Client: The target is a bacterial Ig-like domain-containing protein from Actinomycetes, possibly a single domain of it.

Target sequence: MSLAPSAAAADPSSTTVQATPSSATAGQLVTLEATVTCSSDPSGGLGVSFFDGSDLLATAPVSADGHSSLTTGFTATGTHTITAAYNGDDGCGASNDTTTVTVSQTPAPPADNPGCLLCGLIDVHYGNVHNEVNVNSNNGTRHHK

Starting minibinder: SYIDKFSSALLNVAYKIYETDGLEEAEKLVKKIADNFGYSEEEAEEFYLAFLEYAEAQEAAKS

In silico complex, binder last:
Amino acid sequence: MSLAPSAAAADPSSTTVQATPSSATAGQLVTLEATVTCSSDPSGGLGVSFFDGSDLLATAPVSADGHSSLTTGFTATGTHTITAAYNGDDGCGASNDTTTVTVSQTPAPPADNPGCLLCGLIDVHYGNVHNEVNVNSNNGTRHHK
Amino acid sequence: SYIDKFSSALLNVAYKIYETDGLEEAEKLVKKIADNFGYSEEEAEEFYLAFLEYAEAQEAAKS
Repeated sequence: MSLAPSAAAADPSSTTVQATPSSATAGQLVTLEATVTCSSDPSGGLGVSFFDGSDLLATAPVSADGHSSLTTGFTATGTHTITAAYNGDDGCGASNDTTTVTVSQTPAPPADNPGCLLCGLIDVHYGNVHNEVNVNSNNGTRHHK
Repeated sequence: SYIDKFSSALLNVAYKIYETDGLEEAEKLVKKIADNFGYSEEEAEEFYLAFLEYAEAQEAAKS
């Protein structure tokens, strides 16, 4: 029944990776969670290697229930492509998955003047008020031409 | 063939970098992986050859 040659053949595995949050500001901690599915125990090998593009972040072990995680911050702004590469073990073949983390800088918000609630909403169409005024804010007003 | 000696997940990561950033960037990643896992010089060379063979197979599968 049981054969050593058959035990050398690894079961296929599947990996999924998620980032929480998937959108962050620079320096904000993001948790990368990989889940490895395999009919054998996936915890025997090197674990999951987490990559940010071409940068190897870390290799974390896989628990017997297939969980591996890394918590890290990102300083470069833009889209980071995260790869979780499960390295396999004697019983489970290798697999990988990718996700993205969008990193933004937290800019000083200039945006609204707090003293003018309607400045962004008051927009005169087509020109100045004295010739022709169309106030189109769900309560359209027309001048007769 | 050296492909079966190494993690196909790591080979795939290097291949994806090759697809997006070119061979030079993929070669840097191959070296960084070898360094991180403490491959001997022989194993690092074998891993690089495995990457080339893997990439050729992936390119052939596209046609």

Consultant: All structures and outcomes here are computed predictions, untested by experiment.

Client: The first round changes the binder by p.Ser8Lys + p.Leu10Ala + p.Glu25Gln. What happens?

Consultant: Leu10, in helix 1, rests against target Phe51 and Asn87, while Ser8 and Glu25 only graze target Ala94 and Ser54, respectively. The combination is predicted to weaken binding sharply, and no reliable bound arrangement emerges. Alanine may leave a gap beside the target's aromatic ring, but the three mutations cannot be judged separately. The starting design remains the parent sequence.

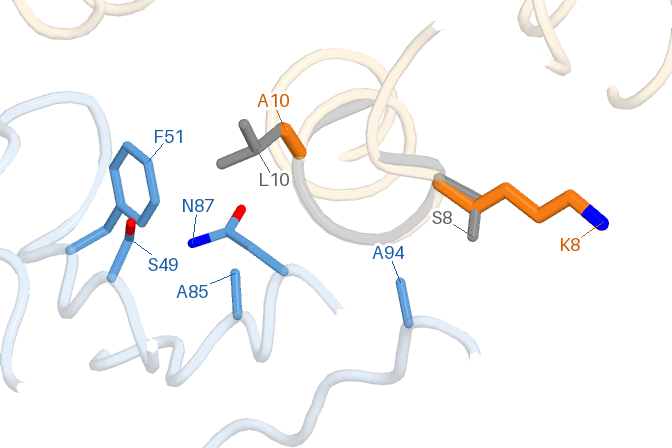
Mutations p.Leu10Ala + p.Ser8Lys are overlaid on the earlier pose near target Phe51, Asn87 and Ala94, with old side chains gray, new ones orange and target residues blue. Only one of the repeated predictions is pictured each time, with dashes for its possible hydrogen bonds; the discussion ignores those that don't recur across predictions.

Client: What about p.Lys16Met?

Consultant: Lys16, in helix 1, has no lasting contact with the target. This mutation is predicted to boost binding and joins the parent sequence. Met16 settles against target Thr83, probably because an uncharged, flexible side chain suits threonine's methyl group better than lysine does.

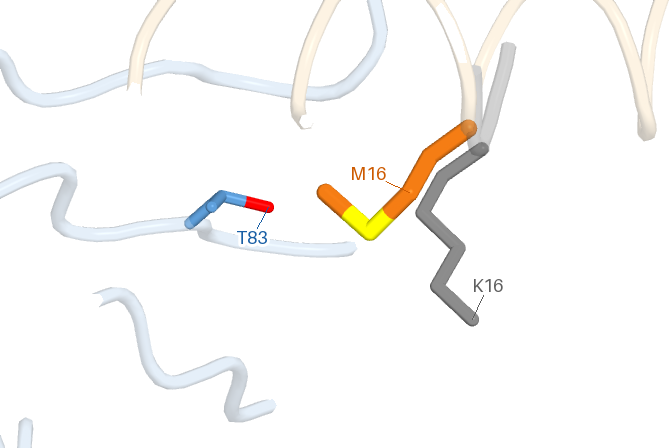
Mutation p.Lys16Met is shown beside target Thr83.

Client: How does p.Ala9Pro fare?

Consultant: Ala9, early in helix 1, touches target Ala85, and its backbone hydrogen-bonds to target Asn96. Proline is expected to reduce affinity greatly, so alanine stays. The variant cannot be placed with confidence. Proline lacks an amide hydrogen and adds a rigid ring, either of which could disrupt this close backbone approach.

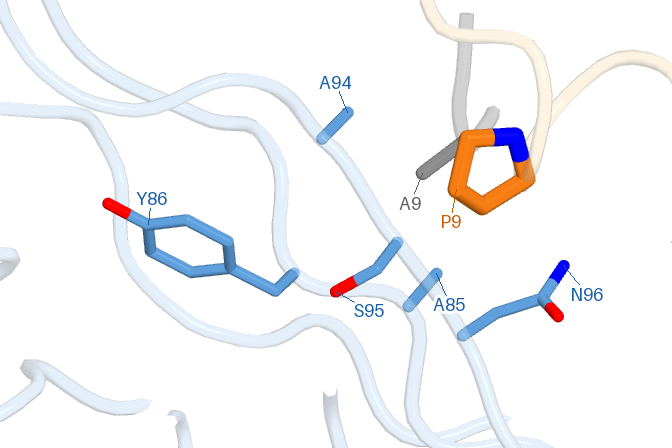
Mutation p.Ala9Pro appears with target Ala85, Ser95 and Asn96.

Client: And p.Glu42Lys?

Consultant: Glu42 lies in helix 3 and does not engage the target. Predicted binding is essentially unchanged, and the mutation is not adopted. Lys42 finds no steady partner either, which suggests that charge here matters little.

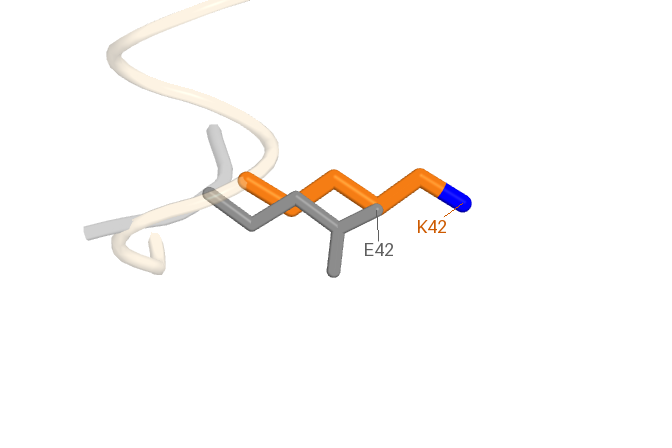
Mutation p.Glu42Lys is shown with no target residue close enough to draw.

Client: The next round is p.Asp4Glu + p.Ser8Asp + p.Lys32Glu.

Consultant: Asp4 and Ser8 just brush target Ser6 and Ala94, respectively, while Lys32, in helix 2, hydrogen-bonds to the backbone of target Ser54. The set is predicted to diminish binding severely and is dropped. There is no dependable complex to inspect. Glu32 might be repelled by nearby target Asp55, though the other mutations could also contribute.

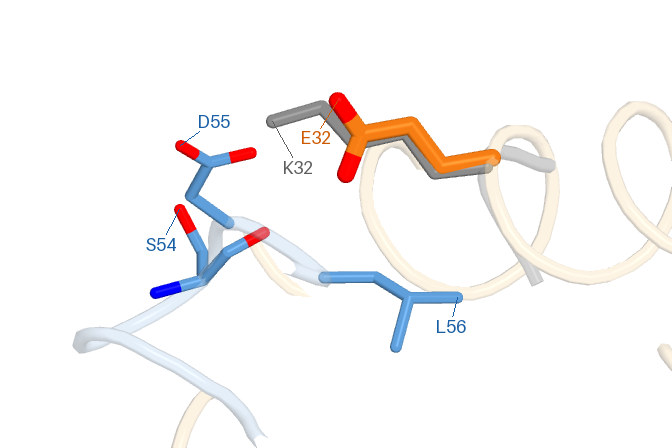
Mutation p.Lys32Glu is overlaid on the earlier pose near target Ser54, Asp55 and Leu56.

Client: What does p.Ala50Gly do?

Consultant: Ala50, in helix 3, makes no persistent target contact. Glycine is expected to hurt, so the parent sequence stands. Gly50 makes none either, so contacts do not explain the result. Glycine's flexibility may destabilize the helix.

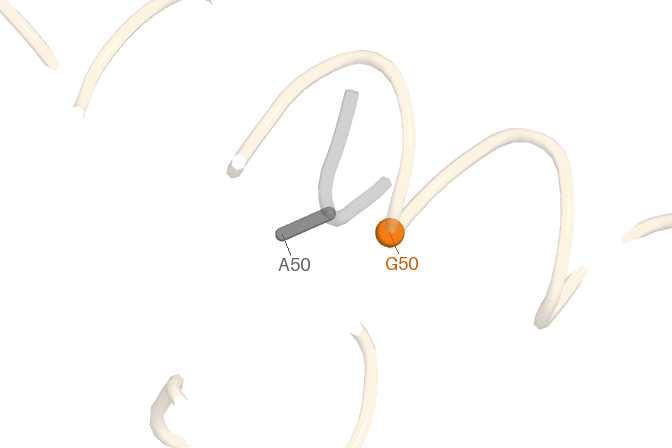
Mutation p.Ala50Gly appears with no target residue in drawing range.

Client: What comes of p.Ala9Gln + p.Leu10Tyr + p.Lys32Arg?

Consultant: Ala9 meets target Ala85 and Asn96, Leu10 lies against target Phe51 and Asn87, and Lys32 bonds to the backbone of target Ser54. Together the mutations are predicted to weaken binding greatly, and none is kept. No convincing docked structure results. Larger side chains at binder positions 9 and 10 may crowd a snug interface, but no single cause is isolated.

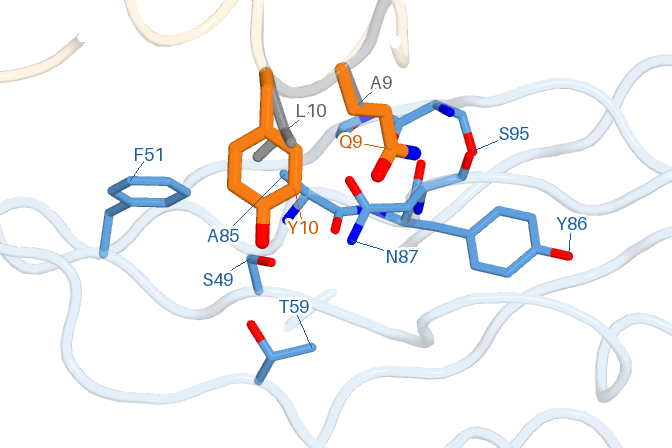
Mutations p.Ala9Gln + p.Leu10Tyr are overlaid on the earlier pose near target Phe51, Ala85, Asn87 and Asn96.

Client: And p.Leu10Val + p.Leu29Phe + p.Ile33Val?

Consultant: All three original residues press on target Phe51, with Leu10 also reaching target Asn87 and Leu29 target Ser54. This round is expected to reduce affinity steeply and is discarded. The binder's placement becomes uncertain. All the replacements are hydrophobic, so shape probably matters as well as nonpolar character.

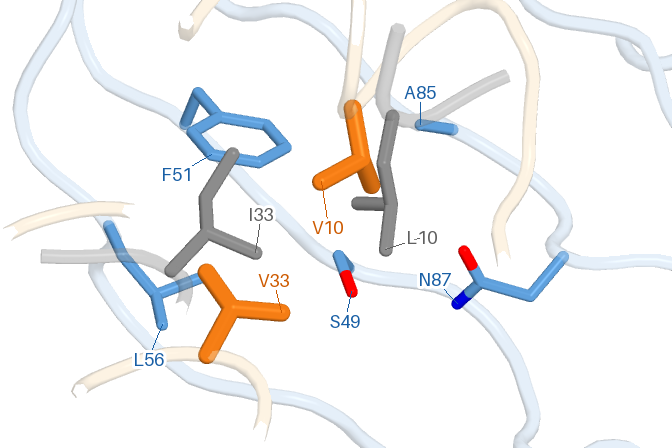
Mutations p.Leu10Val + p.Ile33Val are shown with target Phe51, Leu56 and Asn87.

Client: What about p.Ile17Thr?

Consultant: Ile17, in helix 1, covers Gly53 and Ser54 in a target loop. Threonine is predicted to diminish binding markedly and is not retained. Thr17 only skims target Ser54. Its hydroxyl may be poorly accommodated where a nonpolar side chain sits in the parent sequence.

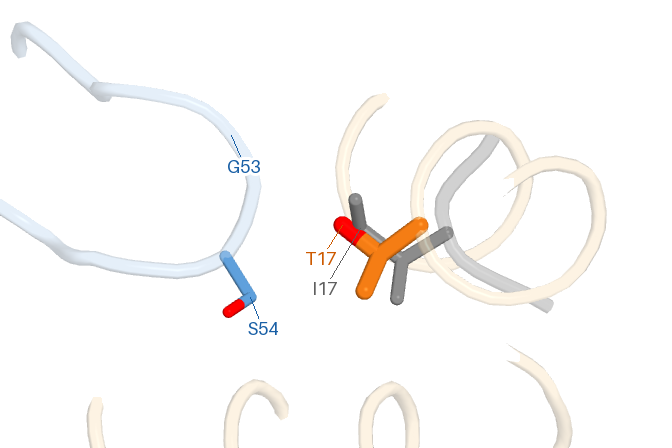
Mutation p.Ile17Thr appears beside target Gly53 and Ser54.

Client: Next is p.Ile17Val + p.Asn36His + p.Glu42Lys.

Consultant: Ile17 contacts target Gly53 and Ser54, Asn36 in helix 2 touches target Leu56, and Glu42 has no steady target partner. The trio is predicted to strengthen binding greatly, and all three enter the parent sequence. Val17 keeps the contact with target Ser54, and Lys42 stays unengaged. His36 spreads across target Leu56, Ala58 and Thr59 and hydrogen-bonds to that threonine. Its ring, offering both a flat surface and polar nitrogens, is a plausible source of the gain, though this round alone cannot establish that.

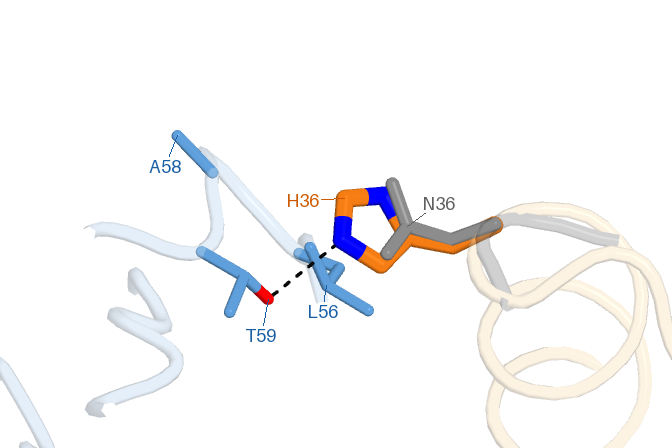
Mutation p.Asn36His is shown near target Leu56, Ala58 and Thr59, with the old binder overlaid on the new pose.

Client: How does p.Leu29Trp compare with that parent sequence?

Consultant: Leu29, in helix 2, nestles against target Phe51 and Ser54. Tryptophan is expected to hurt badly, so leucine stays. No trustworthy binding position emerges, perhaps because the bulky indole cannot fit the space leucine fills.

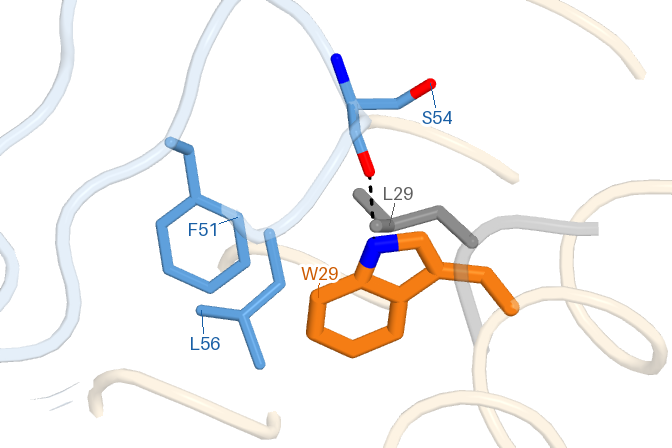
Mutation p.Leu29Trp appears with target Phe51, Ser54 and Leu56.

Client: And p.Lys5Glu + p.Ser7Arg + p.Ile33Met?

Consultant: In the binder's opening loop, Lys5 has no stable target contact, while Ser7 touches and hydrogen-bonds to target Asn87. Ile33, in helix 2, lies on target Phe51 and Leu56. The set is predicted to weaken binding sharply and is left out. Arg7 loses target Asn87, Met33 retains only target Phe51, and Glu5 gains nothing. Binder Val13 also loses touch with target Thr83. The missing hydrogen bond and looser packing may both contribute.

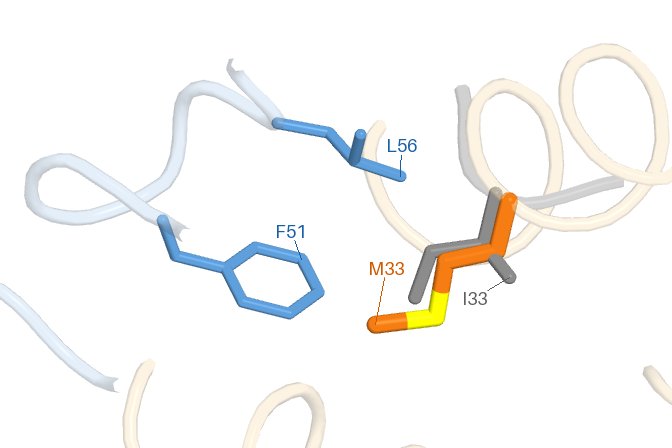
Mutation p.Ile33Met is shown beside target Phe51 and Leu56.

Client: What happens with p.Leu29Ser?

Consultant: Leu29 again starts against target Phe51 and Ser54. Serine is expected to reduce affinity and is not adopted. Ser29 still meets target Ser54 but no longer reaches the aromatic ring. The penalty is milder than tryptophan's, suggesting that a gap here is easier to tolerate than excess bulk.

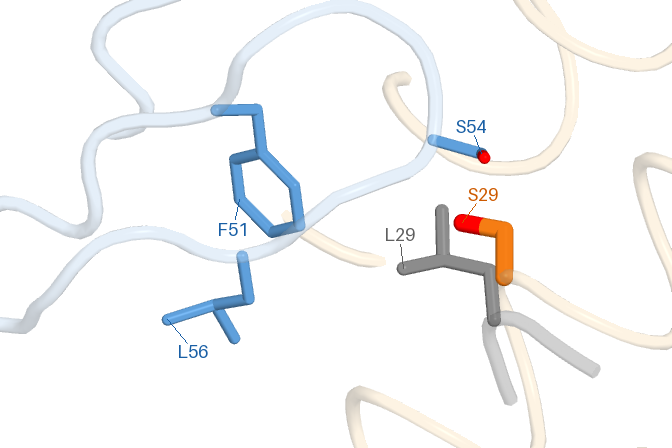
Mutation p.Leu29Ser appears near target Phe51, Ser54 and Leu56.

Client: What about p.Leu10Val + p.Glu25Ala + p.Lys32Arg?

Consultant: Leu10 sits against target Phe51 and Asn87, Glu25 grazes target Ser54, and Lys32 forms a salt bridge with target Asp55 in this parent sequence. The combination is predicted to diminish binding drastically and is set aside. Its bound geometry is unresolved. Arginine preserves the positive charge, so valine's shorter reach is a reasonable suspect, but none of these mutations is tested alone.

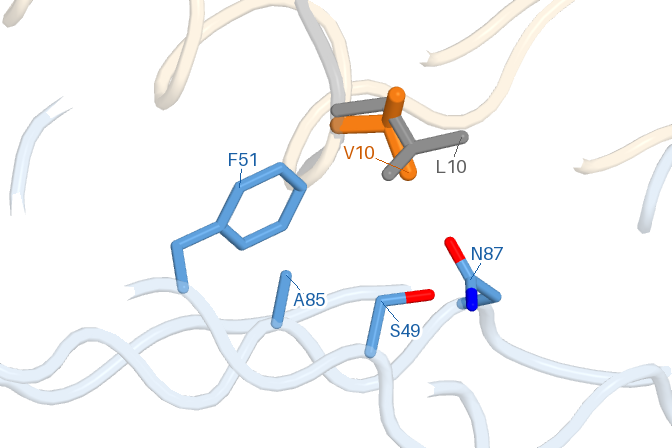
Mutation p.Leu10Val is overlaid on the earlier pose near target Phe51, Ala85 and Asn87.

Client: And the reversal, p.Val17Ile?

Consultant: Val17 leans on target Ser54. Expected affinity stays about level, so valine remains. Ile17 regains target Gly53, apparently to little effect. Since valine and threonine are similar in size, the earlier threonine penalty probably reflects polarity. With p.Glu42Lys also neutral on its own, this points to His36 as the main source of that trio's gain.

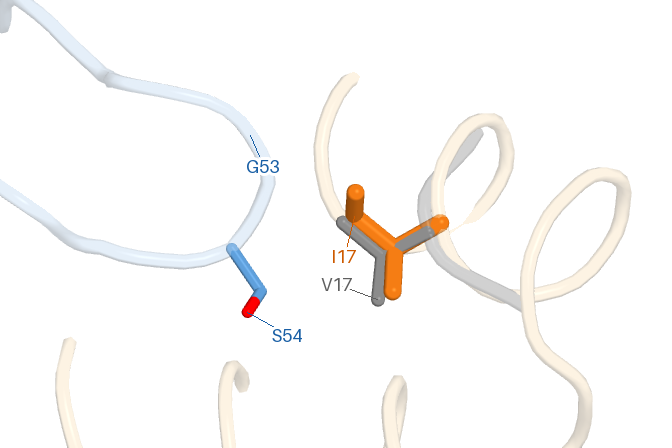
Mutation p.Val17Ile is shown with target Gly53 and Ser54.

Client: How does p.His36Gln fare?

Consultant: His36 spans target Leu56, Ala58 and Thr59, with a hydrogen bond to the threonine. Glutamine is predicted to weaken binding greatly, so histidine is kept. Gln36 touches only target Leu56, just like the original asparagine. An amide can form hydrogen bonds too, so the ring's shape and the placement of its nitrogens seem to be what counts.

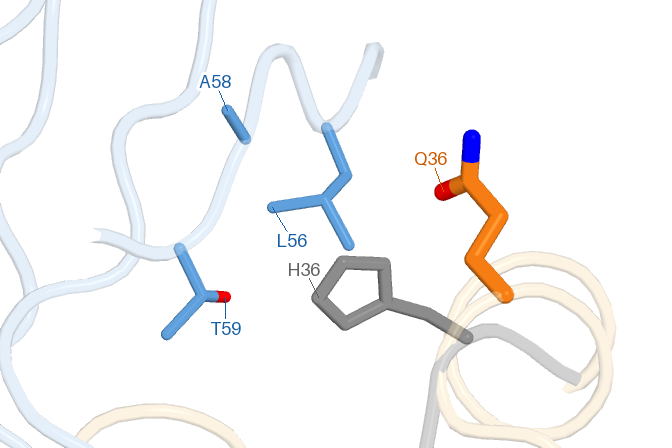
Mutation p.His36Gln appears beside target Leu56, Ala58 and Thr59.

Client: What comes of p.Ser7Ala + p.Leu29Arg + p.Phe37Tyr?

Consultant: Ser7 hydrogen-bonds to target Asn87, Leu29 contacts target Phe51 and Ser54, and Phe37, in helix 2, rests on target Leu46 and Thr59. This round is expected to hurt severely, leaving the parent sequence intact. No credible complex emerges. Removing serine's hydroxyl, putting a charge in the hydrophobic cluster and adding a hydroxyl to the binder's ring could each play a part.

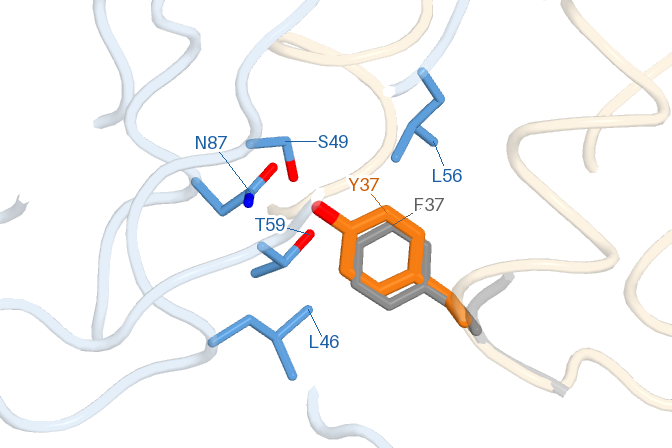
Mutation p.Phe37Tyr is overlaid on the earlier pose near target Leu46, Ser49 and Thr59.

Client: Which design comes out best overall?

Consultant: The one carrying p.Lys16Met + p.Ile17Val + p.Asn36His + p.Glu42Lys. Together these are expected to enhance affinity greatly over the start, and the interface is modelled with confidence.

Final sequence: SYIDKFSSALLNVAYMVYETDGLEEAEKLVKKIADHFGYSEKEAEEFYLAFLEYAEAQEAAKS

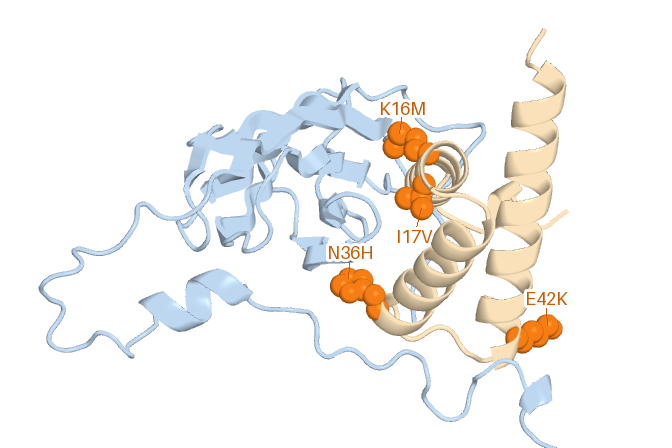
The whole final complex shows the target in pale blue and the binder in pale orange, with side chains that differ from the start as orange spheres.

Client: So what does this target want from a binder?

Consultant: The predictions favor a closely fitted aliphatic cluster around target Phe51, built from binder Leu10, Val13, Leu29 and Ile33. The evidence is most direct at position 29, where leucine beats both tryptophan and serine. Positions 10 and 33 change only in combinations, and 13 is never varied. Around that cluster, the favored choices are histidine at 36 to reach target Leu56, Ala58 and Thr59, methionine at 16 against target Thr83, and valine or isoleucine at 17 beside target Ser54.

They also favor Ala9, with its backbone bond to target Asn96. With less direct support, they favor keeping Ser7 for target Asn87, Lys32 for target Asp55, and Phe37 for target Leu46 and Thr59. Binder Asn12 also hydrogen-bonds to target Asn96, though its importance is untested.

For predicted binding, avoid proline at binder position 9, threonine at 17, a very bulky or small polar residue at 29, and an amide in place of the ring at 36. Away from the interface, either charge is tolerated at 42, but glycine at 50 is best avoided.